User: How does this nanobody sit on its target, a DUF6907 domain-containing protein from Nocardioides?

Target: MDDQRPTWLQESCPAWCTREHEEDDHPADRYHASEATFLPAIAATADTVPAASSADAVELIIHIRRQLDDPTDWVTVEPAQTRLPRLTLTRESAARLVRALAEQLDRDA

Starting nanobody: QVQLVESGGGLVQPGRSLRLSCAASGYTLDYYSVAWYRQAPGKQRELVASITEDGDTKYADSVKGRFTISRDNGKNTVYLQMNSLKPEDTAVYYCNVKIINYWGQGTQVTVSS

Advisor: Nothing here is measured; all structures and binding effects are computed predictions. Numbering runs sequentially along each chain, not by an antibody scheme.

In CDR1, binder T28 pairs backbones with target A80, while Y32 and S33 hydrogen-bond to target E78 and D29. Binder K58 in CDR2 and K98 in CDR3 form salt bridges with target D24 and D25. Binder V2 and I100 rest against target F38.

User: Taking this binder as the baseline, which direction does binding move with T28->L + T57->L?

Advisor: Downward, by prediction. Binder T28 holds target A80 and T82, while T57 only grazes target H26. The variant cannot be placed reliably, so contacts don't explain the loss.

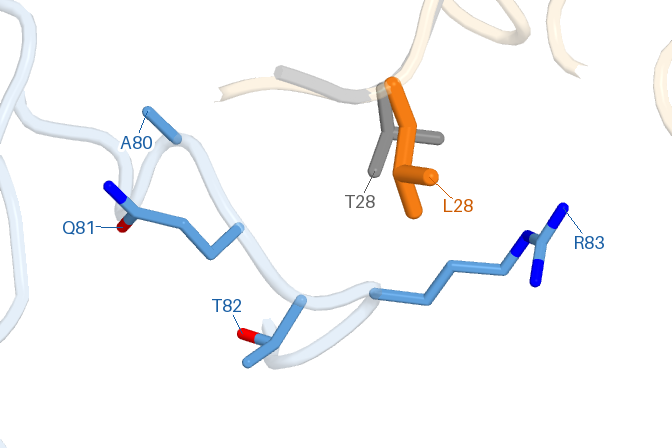
T28->L near target A80 and T82, with the old side chain gray, the new one orange and target residues blue. Each close-up shows one of several predicted models, with close polar atoms joined by dashes; the text follows the consensus of the predictions, so the two can differ.

User: Would you expect K58->R + I99->R to loosen the binder's hold?

Advisor: No, the predicted hold tightens, making this the baseline. Binder R58 keeps the hydrogen bond to target D24's backbone but loses the salt bridge. R99 trades packing against target Y31 and H63 for a salt bridge with target E78, despite nearby arginines. Either swap could be responsible.

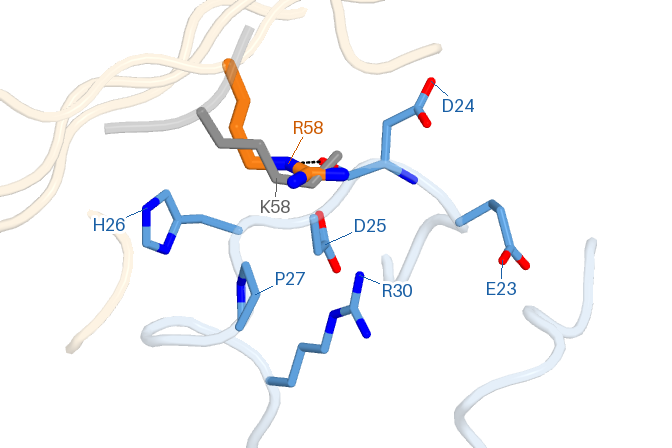
K58->R beside target D24, H26 and R30.

User: Estimate whether I100->V + N101->A improves, impairs, or maintains binding.

Advisor: It likely impairs it, and no dependable pose is predicted. Binder I100 nestles among target A36, F38, I61 and H63, and N101 hydrogen-bonds to target T18. Trimming both may sacrifice packing and that bond.

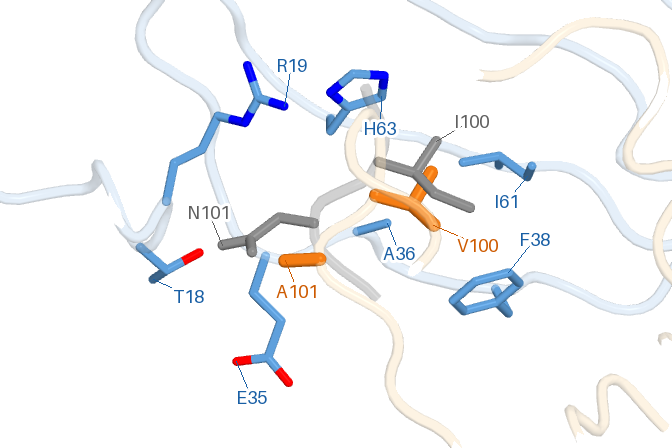
I100->V + N101->A near target T18, A36 and F38.

User: Which way does binding go with T52->Y + R99->D?

Advisor: Downward, as modelled. Binder T52 lies against target H26, where tyrosine may be too bulky, and aspartate cannot reproduce R99's bridge to target E78. Without a trustworthy pose, both explanations are guesses.

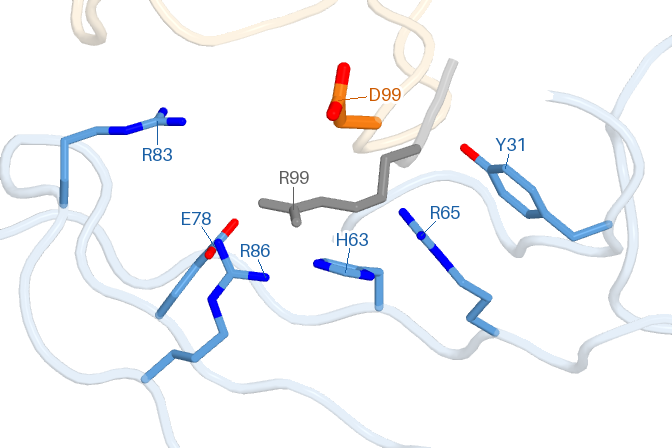
R99->D near target R65, E78 and R83.

User: Would R99->D + N101->D loosen the hold?

Advisor: No, it is predicted to tighten, and both swaps enter the baseline. Binder D101 keeps a hydrogen bond to target T18 and adds one to target R19's backbone; that arginine may also favor an acidic neighbor. D99 loses the bridge to target E78 and approaches target D29, a like charge. The contacts point toward D101, without isolating it.

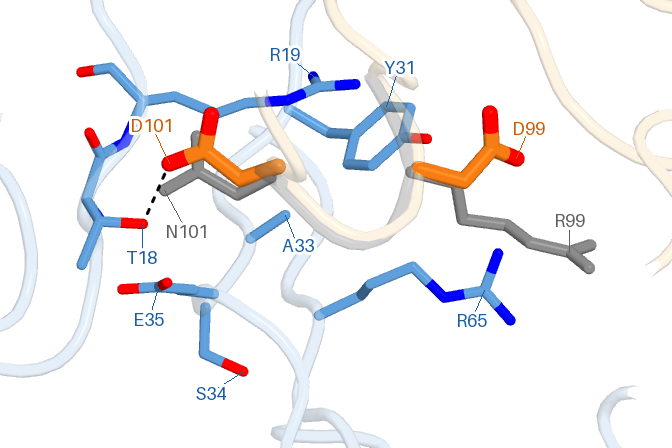
R99->D + N101->D near target T18, R19 and R65.

User: Does T28->I + D99->L improve, impair, or maintain binding?

Advisor: It is expected to impair it. Binder I28 keeps the backbone pairing and adds packing along target Q81 to R83, while L99 meets target Y31 and H63. Losses elsewhere, including binder L47's backbone bond to target E22, may outweigh those additions.

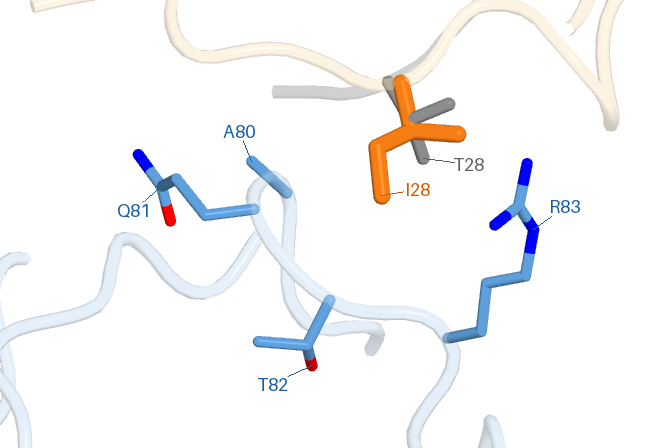
T28->I beside target A80 through R83.

User: Which direction does binding move with Y31->N + D99->G?

Advisor: Nowhere; the prediction stays about flat, and the baseline stands. Binder N31 gives up the tyrosine's contact with target R83. G99 removes a charge near target D29 and bonds through its backbone to target R65. Gains and losses may cancel.

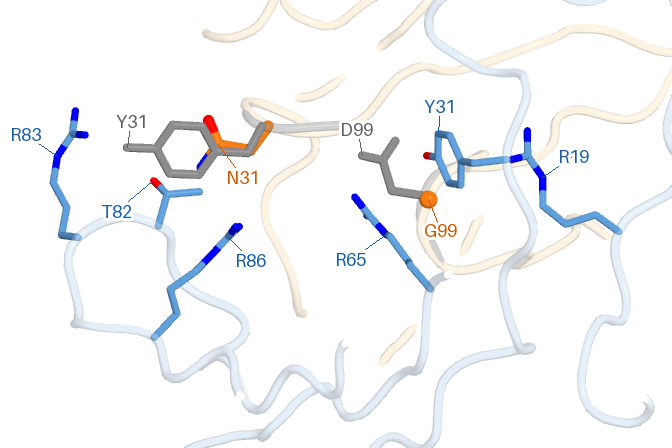
Y31->N + D99->G near target R65, T82 and R83.

User: Would you expect D56->E + D101->N to loosen the hold?

Advisor: Yes, the modelled hold loosens. Binder E56 contacts target H26 much as D56 does. N101 still bonds to target T18 but loses its charge and the bond to target R19's backbone, a plausible cause.

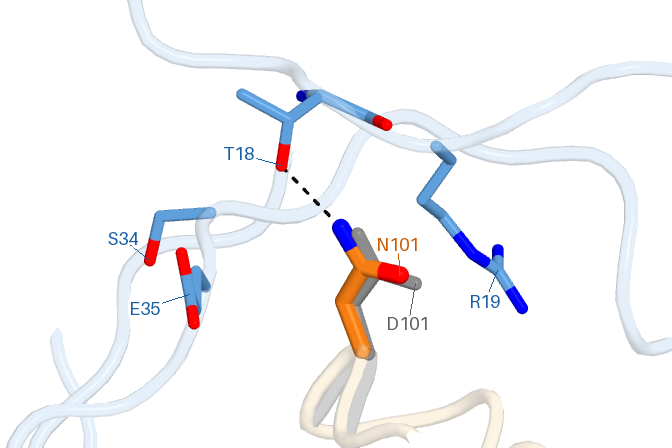
D101->N beside target T18 and R19.

User: What is your estimate for Y31->E + T52->V: improved, impaired, or maintained?

Advisor: Improved, by prediction, so this becomes the baseline. Binder E31 replaces ring packing against target R83 with a salt bridge, and neighboring D30 gains a backbone bond to that arginine. V52 keeps the contact with target H26. Charge pairing may explain the gain, though valine could contribute.

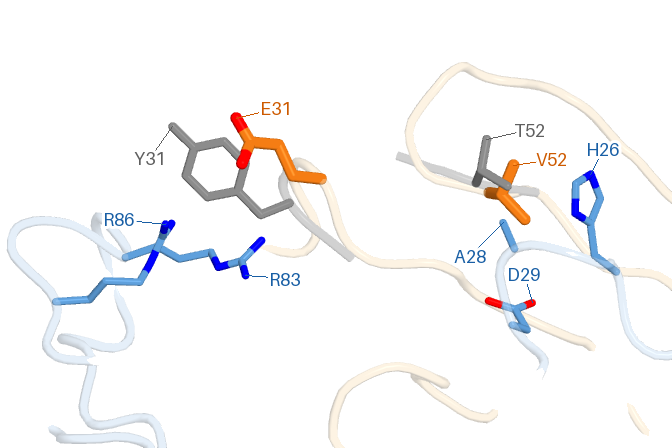
Y31->E + T52->V with target R83 and H26.

User: Where does binding go with Y32->K + D101->N?

Advisor: Downward, in the prediction. Binder Y32 hydrogen-bonds to target E78 and leans on target R83; lysine only brushes that glutamate despite its opposite charge. N101 again lacks the bond to target R19's backbone.

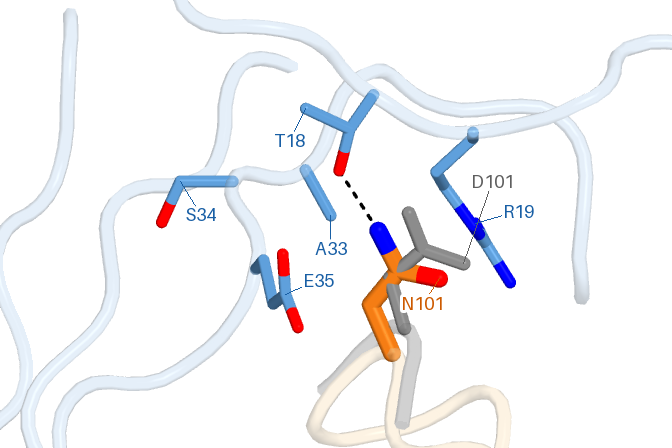
D101->N near target T18, R19 and E35.

User: Would Y32->W + D101->H loosen the hold?

Advisor: Yes, the predicted hold loosens greatly. Binder W32 reaches target I61 but drops the bond to target E78. H101 retains target T18 but not the bond to target R19's backbone. CDR1 also loses backbone bonds to target A80 and R83, suggesting that larger rings disturb the fit.

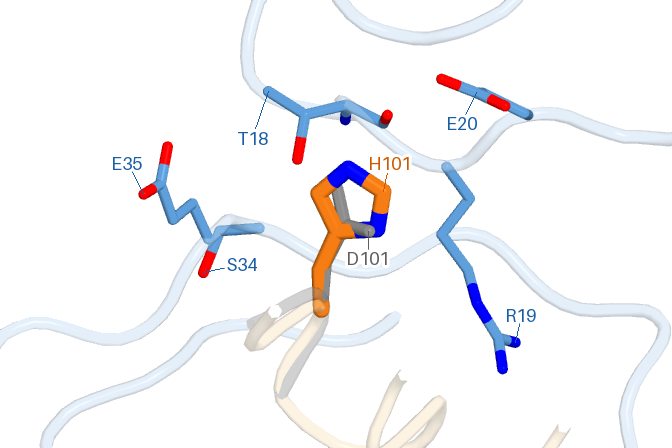
D101->H among target T18, R19 and E35.

User: Estimate whether K98->R + Y102->N improves, impairs, or maintains binding.

Advisor: Impairment is expected. Binder R98 keeps the salt bridge to target D25, but exchanges a hydrogen bond with target R19 for one with target E20. N102 still touches target F38, probably a poorer partner than an aromatic ring, and binder W103 loses contact with target E20.

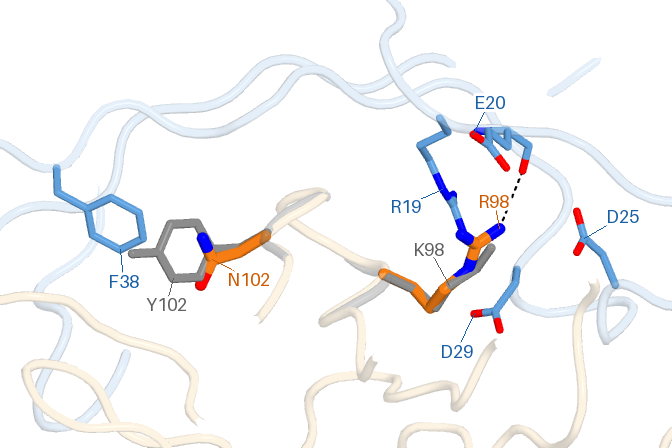
K98->R + Y102->N near target R19, D25 and F38.

User: Which direction does binding move with Y27->F + D99->E?

Advisor: Upward, as computed, and both join the baseline. Binder F27 stays against target A80 but leaves target F38. E99 makes only glancing contacts, yet no longer sits close to target D29. Reduced repulsion may help, as may new packing of binder D56 and D101 against target H26 and E35.

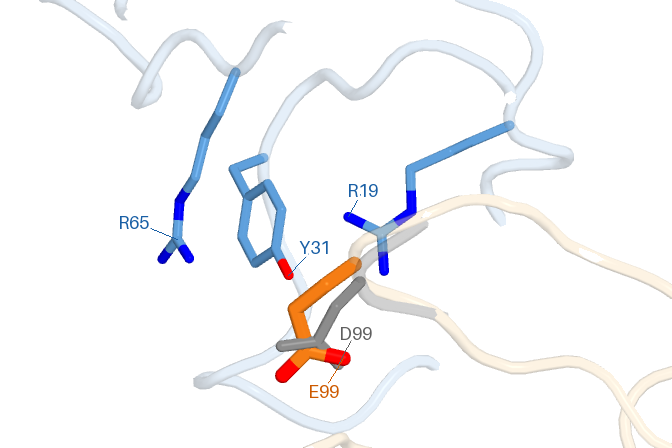
D99->E near target R19, Y31 and R65.

User: Would you expect F27->Y + V52->L to loosen the hold?

Advisor: Yes, loosening is predicted. Binder Y27 still meets target A80, and L52 extends from target H26 to A28. However, binder D56 stops packing against target H26, and D30 loses its bond to target R83. Leucine may crowd its neighbors, but this trial cannot separate the swaps.

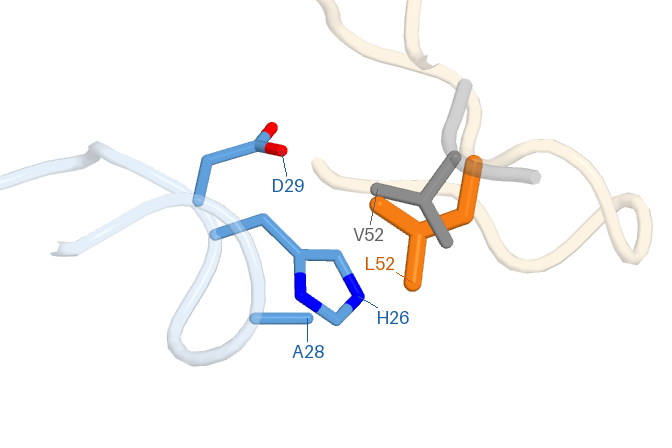
V52->L beside target H26, A28 and D29.

User: Does S33->Y + D101->T improve, impair, or maintain binding?

Advisor: It sharply impairs predicted binding. Binder Y33 exchanges serine's hydrogen bond with target D29 for one to target H26's backbone. T101 bonds to target S34 instead of T18 and R19. New salt bridges from binder E99 to target R65 and R83 evidently don't compensate.

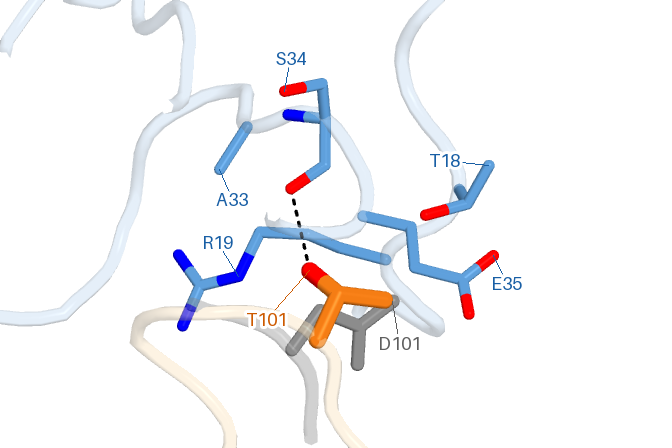
D101->T near target T18, R19 and S34.

User: Which way does binding move with R58->D + Y102->P?

Advisor: Far downward, by prediction, with no reliable placement. Binder R58 bridges to target D24 in the baseline, so aspartate would probably be repelled. Proline removes the ring lying against target F38 and may distort the binder's backbone.

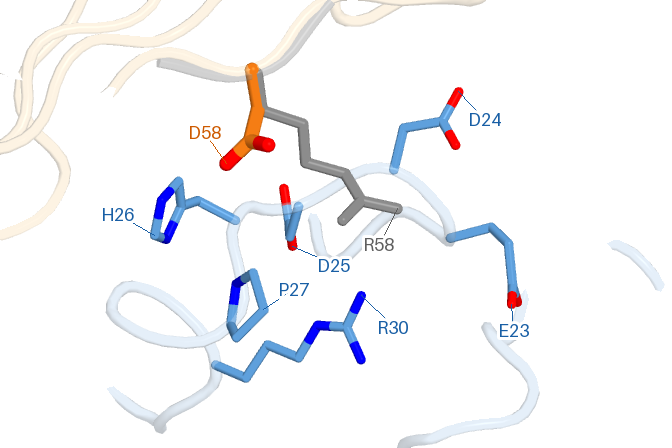
R58->D laid onto the earlier design's pose, near target D24, D25 and H26.

User: Would D30->Y + Y32->S loosen the hold?

Advisor: Yes, the computed hold weakens. Binder Y30 loses the backbone bond to target R83 and merely skims target T82. S32 bonds to target R83 instead, but gives up tyrosine's packing and its bond to target E78, probably being too short to reach.

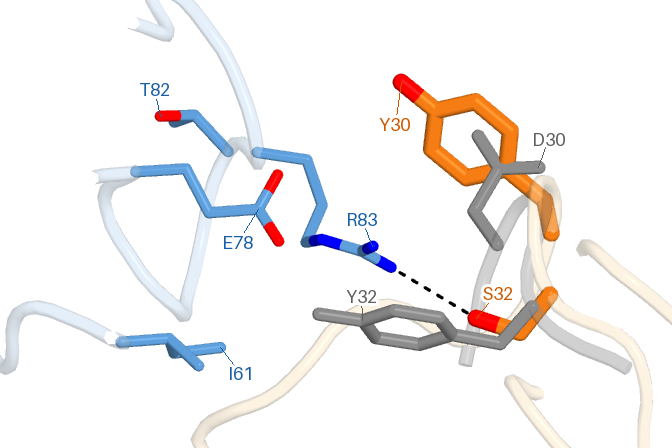
D30->Y + Y32->S near target E78, T82 and R83.

User: Estimate whether E99->D + D101->N improves, impairs, or maintains binding.

Advisor: It is expected to impair it severely. Binder D99 brings negative charge back near target D29, while N101 forfeits the bond to target R19's backbone. CDR1 also sheds contacts with target Q81 and R83, so several penalties may add up.

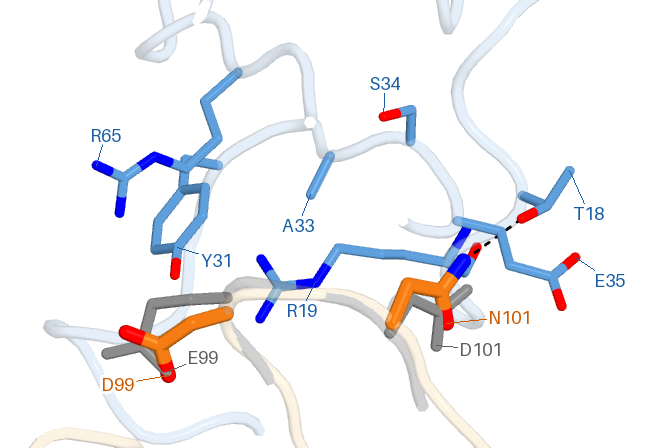
E99->D + D101->N near target T18, R19 and R65.

User: Which design comes out best overall?

Advisor: The one carrying Y27->F + Y31->E + T52->V + K58->R + I99->E + N101->D. It is predicted to bind far better than the start, with a confidently modelled interface.

Final nanobody: QVQLVESGGGLVQPGRSLRLSCAASGFTLDEYSVAWYRQAPGKQRELVASIVEDGDTRYADSVKGRFTISRDNGKNTVYLQMNSLKPEDTAVYYCNVKEIDYWGQGTQVTVSS

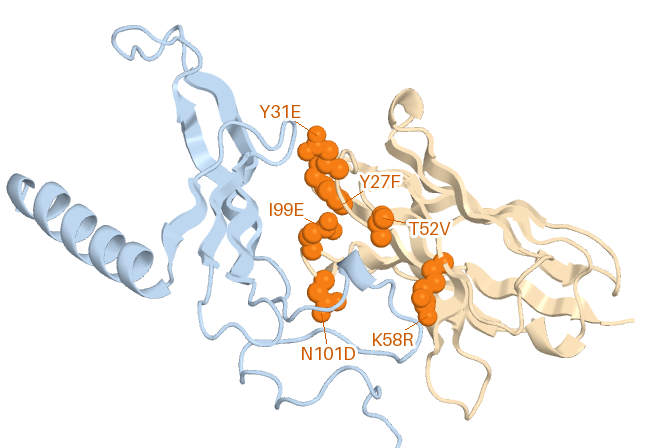
The whole final complex, with the target pale blue, the binder pale orange and side chains that differ from the start as orange spheres.

User: What does this target want from a binder?

Advisor: The predictions most consistently favor aspartate at binder position 101, bonding to target T18 and R19. Every trial replacing it fares worse, although swaps always come in pairs, so individual credit is inferred.

They also favor matching local charge: basic R58 and K98 facing target D24 and D25, and acidic D30 and E31 beside target R83. Binder Y32 and S33 supply hydrogen bonds to target E78 and D29, while F27 and T28 hold target A80. Binder I100 and Y102 cover the nonpolar patch around target A36 and F38, and compact V52 fits against target H26. At binder position 99, glutamate appears preferable to aspartate.

The predictions discourage an acid at binder position 58, proline at 102, replacing Y32, and extra bulk at 28, 33 or 52. Added packing often fails to pay when existing hydrogen bonds are lost.